# Edits to a minibinder against a 4Fe-4S dicluster domain-containing protein

The binder covered a surface of the target, a 4Fe-4S dicluster domain-containing protein, made of short helices with largely nonpolar side chains and the loops beside them. All structures and binding outcomes described here were predicted by computation, and none was measured in an assay.

Target sequence: MTGVRARYMMYIDVEQCIGCRSCEIACAVEHSATKTLYGAIIEKPRPKPRIQVFRVGELNVPMRCLHCVNAPCVQVCPVNAMCYTEEGFVVVDDVKCIGCSLCSLACPIGHPVVDPETGKAIKCDFCRDRLRRGLLPACVEACPVDALVFGEIEEVMEAVKRRGAEMFARAKLSSQEILSKHLMLHV

Starting binder, 69 residues: SMRLIPNLLILIAEEEYGPGRGMTRAQALVQLHFAAKMLAAEMKERGEEYTKEELRRAAREALEIVENQ

Predicted starting complex, target first:
């Protein structure tokens, strides 16, 4: 299908992430040959997560591929191994990949990396196989605090707007509390 | 369904917390709880029982999946 626009998105809510890295385990297991935790731990090469939680100051950021429109990793790939699916996800064709790392350099967040054990680029694929089976992305299913918000674009955008309104309300209430305490000090 | 033992998970977290994982003890406990839930679901689906030692090894090895990040 040509011209398919992205129908799904995943929002990363860093305010919710608690840094437990359960999403990394789930992602590694989903991309293992056995798709079980018990099997994944004995596989060679060992399955790798395609989401990574970074600690930035006091925040925890579960970074995965953003599946960009006009993705730089797709544009730079010299062998067209980096490509769009019909759903609008960016995936790697292992057969075509030559391991040049140009996608890593072009990505604004450095997400795709060459796996030294296979010599091929590895990255998040939006759990396309799970979505085709009517399942949630593995990282979303694993998150205990809903830090990864998945859905159709309109649904996710509505959820993001609501979370934004909640943050503004909290900031306003905190400002009012500070002002009240300040006024008490000047009485 | 069989509940995995929280005390086993706590002991694993205490043994593994310090070695440069970049996680607090509380974060490690949440992760290990998730790994235990995943293992329990696998046991139920297969109709098998894991021994305590198999569960301990699998939980410790799950921590290693994320260690090389």
């Amino acid at each position: 299908m040509t011209g398919v626009r992205a129908r799904y998105m995943m929002y990363i809510d860093v305010e919710q992430c608690i840094g437990c890295r359960s999403c990394e385990i789930a992602c590694a297991v989903e991309h293992s040959a056995t798709k079980t935790l018990y099997g994944a731990i004995i596989e060679k090469p060992r399955p790798k997560p395609r989401i990574q939680v970074f600690r930035v100051g006091e925040l925890n950021v579960p970074m995965r591929c953003l599946h960009c429109v006009n993705a730089p990793c797709v544009q730079v790939c010299p062998v067209n191994a980096m490509c769009y699916t019909e759903e609008g996800f960016v995936v790697v064709d292992d057969v075509k990949c030559i391991g040049c790392s140009l996608c890593s350099l072009a990505c604004p967040i450095g997400h795709p990396v060459v796996d030294p054990e296979t010599g091929k680029a590895i990255k998040c694929d939006f759990c396309r196989d799970r979505l085709r089976r009517g399942l949630l992305p593995a990282c979303v299913e694993a998150c205990p605090v809903d830090a990864l918000v998945f859905g159709e674009i309109e649904e996710v955008m509505e959820a993001v707007k609501r979370r934004g309104a909640e943050m503004f309300a909290r900031a306003k209430l905190s400002s009012q509390e500070i002002l009240s305490k300040h006024l008490m000090l000047h009485v | 369904s069989m509940r995995l033992i929280p005390n086993l998970l706590i002991l694993i977290a205490e043994e593994e917390y310090g070695p440069g994982r970049g996680m607090t003890r509380a974060q490690a406990l949440v992760q290990l709880h998730f790994a235990a839930k995943m293992l329990a679901a696998e046991m139920k689906e297969r109709g098998e029982e894991y021994t305590k030692e198999e569960l301990r090894r699998a939980a410790r090895e799950a921590l290693e999946i994320v260690e090389n990040q």

In the starting model, the binder's second helix ran from the target's Ile18–Arg21 loop, across Ile25, Ala26 and Val29, to Thr36–Tyr38. Its third helix lay near target Ile41 and Arg46. Each mutant was made from the best design so far and compared with it.

## Mutant 1: Glu42His and Gln69Tyr

On this prediction, Glu42His with Gln69Tyr made binding much weaker. Binder Glu42, in the second helix, had hydrogen-bonded to the backbone of target Leu37 and Tyr38, while the terminal Gln69 had rested on target Pro49 and Gln52. The mutant could not be placed reliably, so its new contacts were unknown.

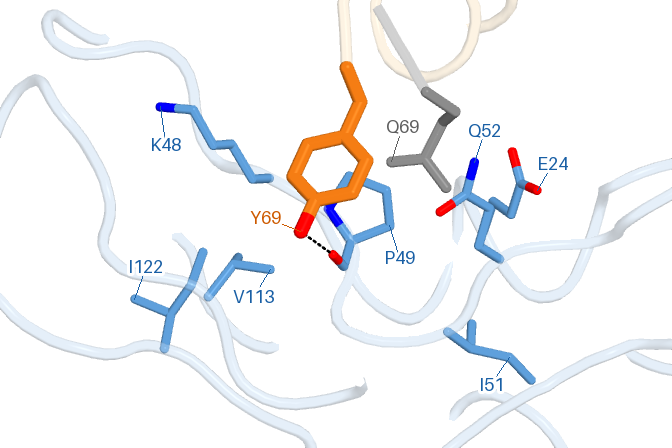
Gln69Tyr near target Pro49 and Gln52, with the old side chain gray, the new one orange and target residues blue. Only one of the repeated predictions is pictured each time, with dashes for its possible hydrogen bonds; the description keeps to bonds found in a majority of the models.

## Mutant 2: Gln27His and Gln31Tyr

In the Gln27His/Gln31Tyr mutant, predicted recognition of the target was far poorer. Both glutamines, in the binder's second helix, had hydrogen-bonded to the target's backbone, Gln27 at Ile18 and Gln31 at Cys20 and Arg21. No dependable pose emerged, and rigid rings may have been unable to reproduce those bonds.

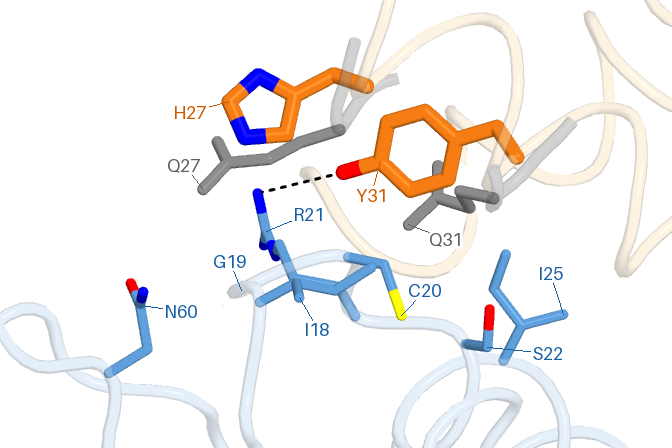
Gln27His and Gln31Tyr beside target Ile18–Ser22 and Ile25.

## Mutant 3: Gln31Arg and Glu42Ile

When Gln31Arg and Glu42Ile were introduced, modelled binding weakened sharply. The edits replaced backbone-binding groups at both ends of the binder's second helix, and the pose became uncertain. Isoleucine has no side-chain hydrogen-bonding group, and arginine can donate such bonds but cannot accept them as glutamine does.

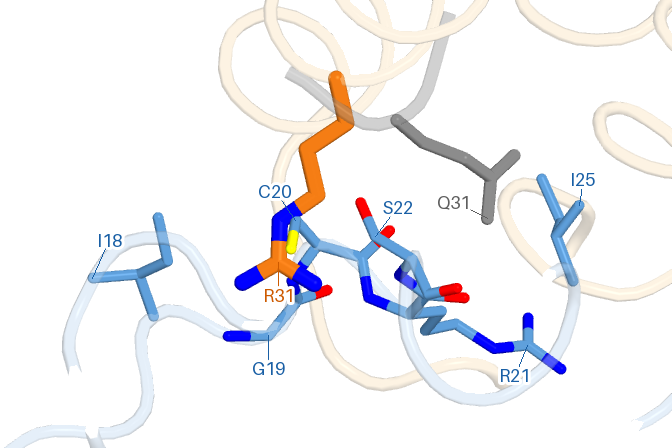
Gln31Arg, laid onto the earlier design's pose, beside target Cys20, Arg21 and Ile25.

## Mutant 4: Glu64Arg and Ile65Val

The binder bearing Glu64Arg and Ile65Val was predicted to hold the target about as well as the best design so far. In its third helix, position 64 gave up a salt bridge to target Arg46, and position 65 remained marginal to the interface. Binder Val66 also lost its backbone hydrogen bond to target Arg21. These contacts appeared dispensable, but the edits were not kept.

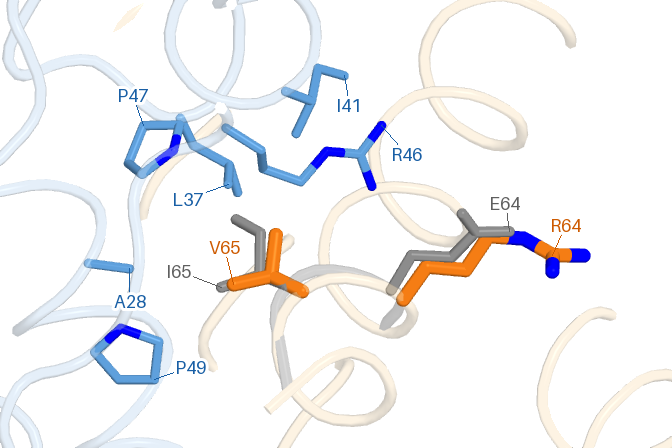
Glu64Arg and Ile65Val near target Ala28, Arg46 and Pro47.

## Mutant 5: Gln31Tyr and Glu61Leu

For Gln31Tyr with Glu61Leu, the computed change in binding was a large decrease. Besides replacing the Gln31 amide, this pair removed the charge of binder Glu61, which had packed against target Ile41 and paired with target Arg46. The placement was unreliable, as in the earlier mutant containing Tyr31.

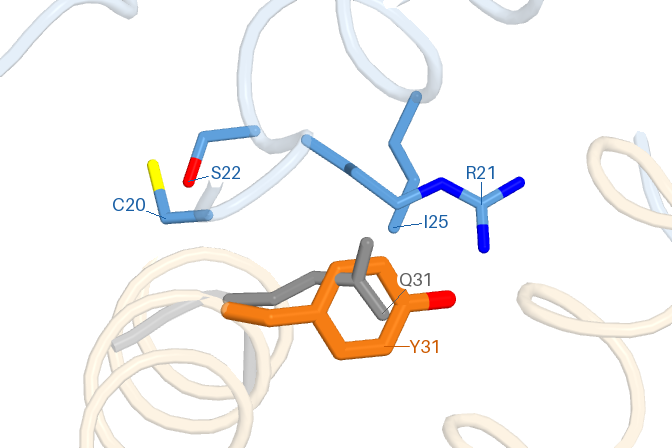
Gln31Tyr beside target Cys20, Arg21, Ser22 and Ile25.

## Mutant 6: Glu42Arg and Glu61Pro

Set against the best design so far, the Glu42Arg/Glu61Pro mutant was far inferior in predicted binding. No trustworthy pose was obtained. Arginine could not accept hydrogen bonds from the target's backbone as Glu42 probably had, and proline may also have distorted the binder's third helix.

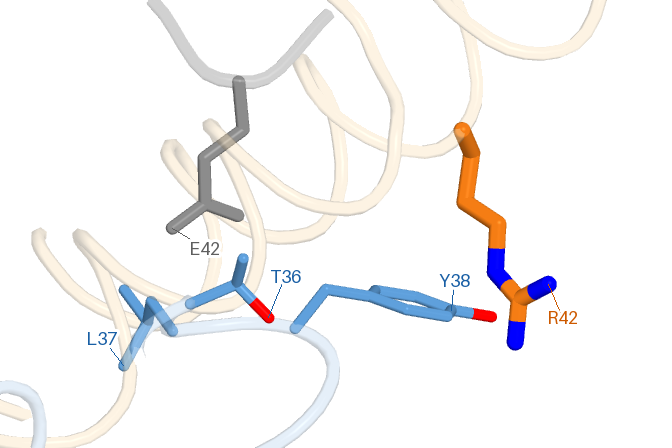
Glu42Arg, laid onto the earlier design's pose, beside target Thr36, Leu37 and Tyr38.

## Mutant 7: Gln27Met and Glu42Gln

According to the prediction, Gln27Met with Glu42Gln made binding much weaker. Methionine lacked the amide that had bonded to target Ile18, while glutamine kept the shape of Glu42 without its charge. The pose was unresolved, and either change could have been responsible.

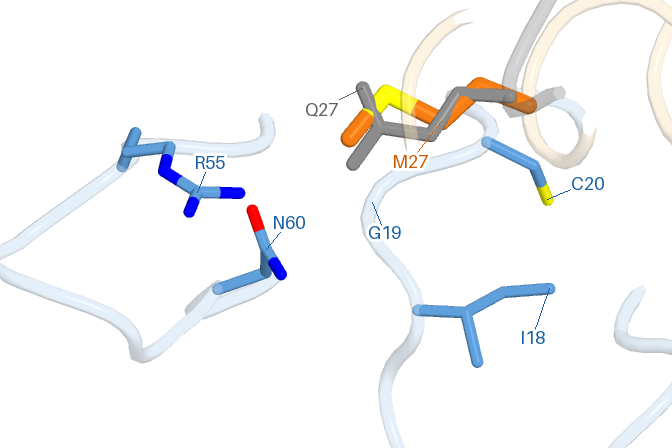
Gln27Met near target Ile18, Gly19 and Cys20.

## Mutant 8: Glu42Leu and Glu61Leu

With Glu42Leu and Glu61Leu, modelled recognition was far poorer. Both glutamates had combined packing with polar contacts, to the target's Leu37–Tyr38 backbone and Arg46 respectively. Leucine could offer only the packing, and the mutant found no convincing position.

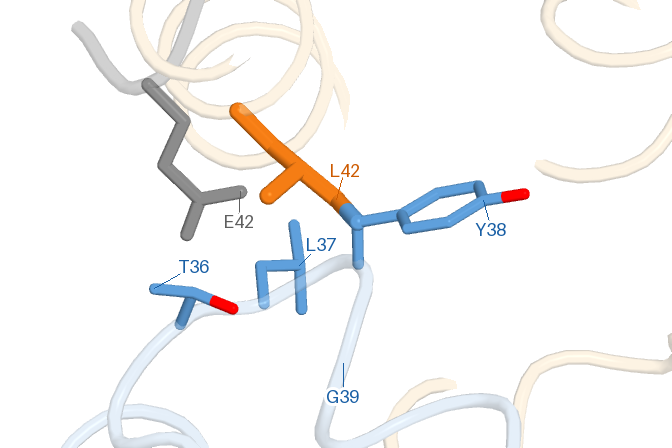
Glu42Leu beside target Thr36–Gly39.

## Mutant 9: Gln27Arg and Tyr50Arg

Introducing Gln27Arg and Tyr50Arg weakened predicted binding. Binder Tyr50, in a loop, had lain against target Tyr38, and Gln27 had bonded to target Ile18. An uncertain pose left the role of each arginine unexplained. The starting design remained the best so far.

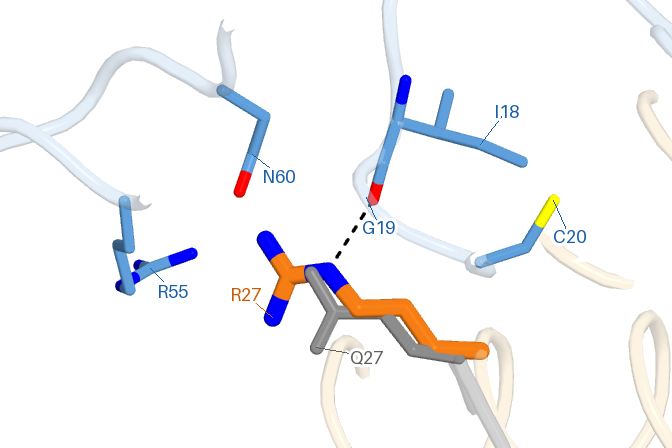
Gln27Arg near target Ile18, Gly19 and Arg55.

## Mutant 10: Phe34Ser and Val66Ile

The binder bearing Phe34Ser and Val66Ile was expected to hold the target less well. Phe34, midway along its second helix, had covered target Ser22, Ile25, Ala26 and Ala142, whereas serine only grazed Ser22 and Ala142. Ile66 added packing on target Ile25 but lacked the backbone bond to target Arg21. Binder Val30 gained contact with target Pro144, and the Glu61 salt bridge disappeared. Loss of the ring plausibly outweighed the gains.

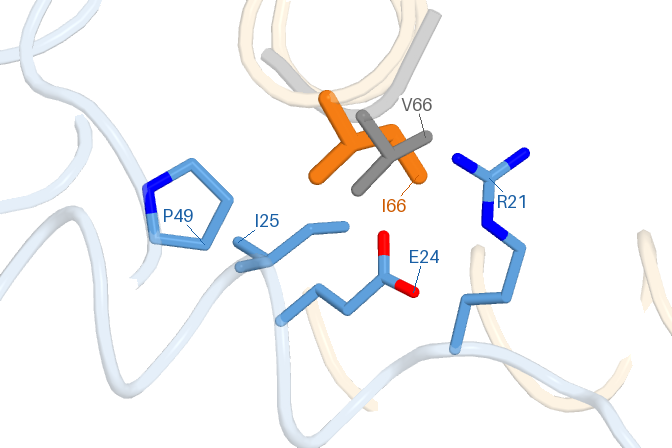
Val66Ile beside target Arg21, Glu24 and Ile25.

## Mutant 11: Ala26Pro and Arg46Met

For Ala26Pro with Arg46Met, the computed change in binding was a large increase. Both positions lay in the binder's second helix, and neither new residue touched the target steadily; the binder's old Arg46 had only brushed target Tyr38. The pose shifted, however, bringing the first helix into contact: binder Leu8 packed on target Tyr38 and Ile41, and binder Ile12 on target Leu37. Binder Glu61 lost its contacts with target Ile41 and Arg46, and Gln31 its bond to target Cys20.

The added nonpolar packing probably accounted for the gain, although the contacts did not reveal how either edit produced the shift. Both edits were carried forward.

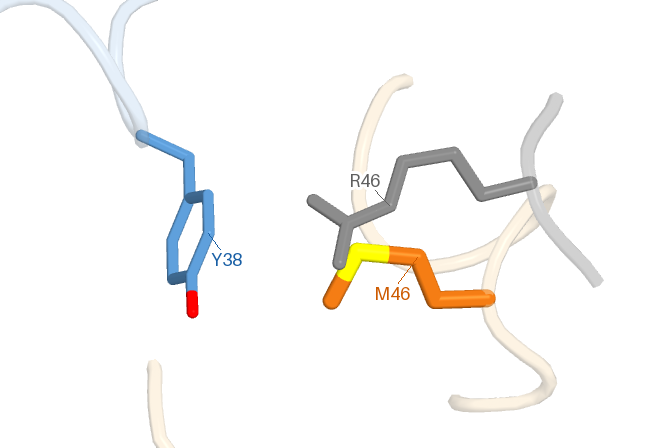
The binder's Arg46Met edit, shown with target Tyr38.

## Mutant 12: Ile10Val and Glu16Asn

Compared with the best design so far, the Ile10Val/Glu16Asn mutant was superior in predicted binding. Position 10, in the binder's first helix, made no steady contact before or after. Glu16 had formed a salt bridge and a backbone hydrogen bond with target Arg21, but had also sat near the like charge of target Glu24. Asn16 only skimmed target Arg21 and Ile25.

Binder Leu11 now packed on target Ile41, and Gln31 regained its bond to target Cys20. Relief of charge repulsion may have helped, though neither edit was tested alone. Both were carried forward.

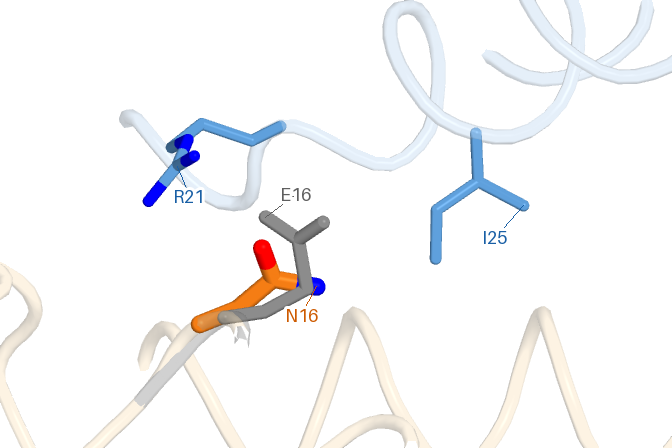
Glu16Asn near target Arg21 and Ile25.

## Mutant 13: Glu15Leu and Glu42Arg

On this prediction, Glu15Leu with Glu42Arg made binding much weaker. In the binder's first helix, Leu15 merely packed against target Arg46, where Glu15 had formed a salt bridge. Arg42 lost the backbone bonds to target Leu37 and Tyr38 and made only slight contact with Thr36. Either polar loss could have contributed.

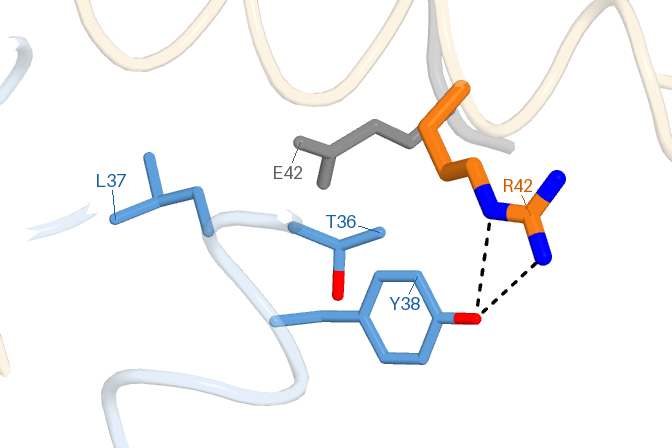
Glu42Arg beside target Thr36, Leu37 and Tyr38.

## Mutant 14: Phe34Leu and Met38Ala

In the Phe34Leu/Met38Ala mutant, modelled recognition was far poorer. Leu34 packed on target Pro144 instead of the patch that phenylalanine had covered. Binder Met38 had spanned target Ala26, Val29 and Leu37, but alanine scarcely reached Leu37. Binder Gln31 also lost its bond to target Arg21. The smaller side chains probably left the center of the interface underfilled.

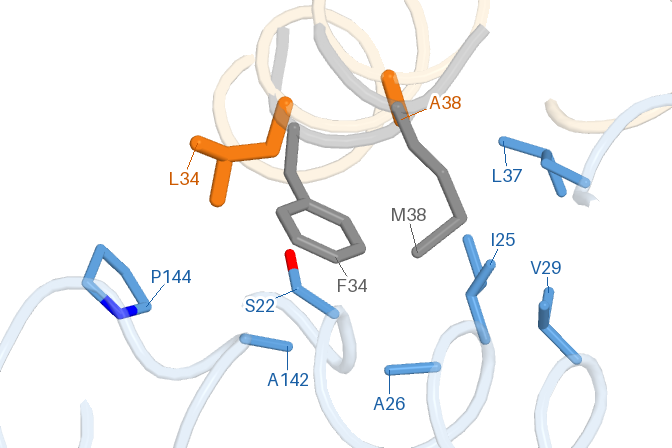
Phe34Leu and Met38Ala facing target Ile25, Ala26, Val29, Leu37 and Pro144.

## Mutant 15: Gln27Arg and Phe34Tyr

When Gln27Arg and Phe34Tyr were introduced, predicted binding weakened. Arg27 kept the backbone bond to target Ile18 and packed more widely, but approached the positive charge of target Arg55. Tyr34 retained the contacts of phenylalanine, while binder Leu11 lost its packing on target Ile41. Charge repulsion or the added hydroxyl in a largely nonpolar site could have explained the decline.

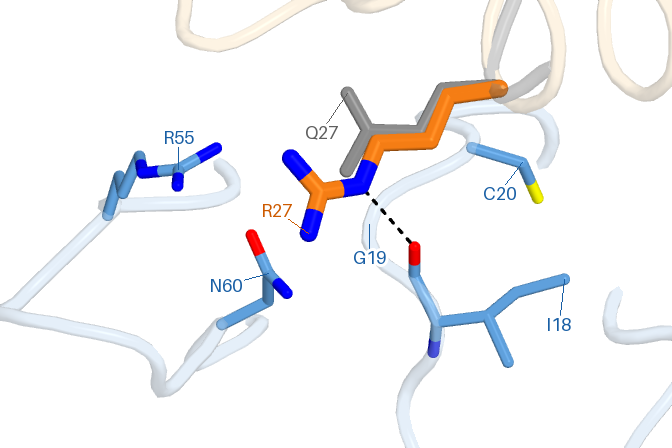
Gln27Arg near target Ile18, Gly19, Cys20 and Arg55.

## The resulting design

The best design overall was mutant 12, carrying Ile10Val, Glu16Asn, Ala26Pro and Arg46Met. It was predicted to bind far better than the starting design, with a confidently modelled interface.

Final sequence: SMRLIPNLLVLIAEENYGPGRGMTRPQALVQLHFAAKMLAAEMKEMGEEYTKEELRRAAREALEIVENQ

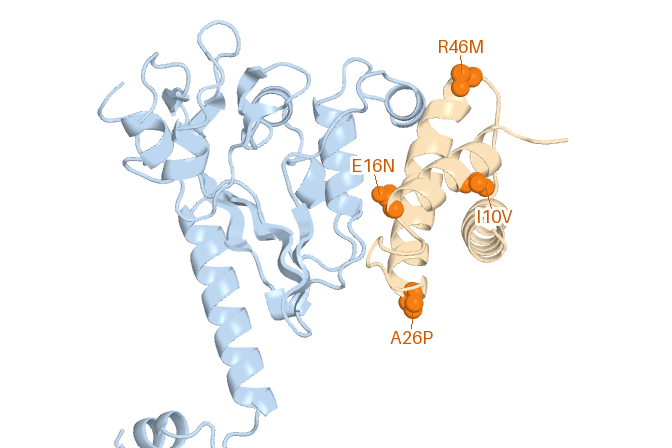
The final complex, with the target pale blue, the binder pale orange and side chains that differ from the start as orange spheres.

## What the target wants from a binder

The predictions favored a nonpolar center flanked by hydrogen bonds to the target's backbone. At the center, binder Phe34 and Met38 supplied bulk against target Ile25, Ala26, Val29 and Leu37. Binder Leu8, Leu11, Ile12, Leu39 and Met43 extended the packing over target Leu37, Tyr38 and Ile41. On the flanks, the favored residues were glutamine at binder positions 27 and 31, facing the target's Ile18–Arg21 loop, and glutamate at 42, facing its Leu37–Tyr38 backbone. Binder Glu15 paired with target Arg46, whereas the earlier salt bridges from Glu61 and Glu64 appeared expendable.

Every mutant that replaced binder Gln27, Gln31, Phe34 or Glu42 fared worse, although edits always came in pairs and individual effects remained inferences. The predictions argued against shrinking the central side chains or replacing the backbone-binding groups and, more tentatively, against placing like charges near target Glu24 or Arg55.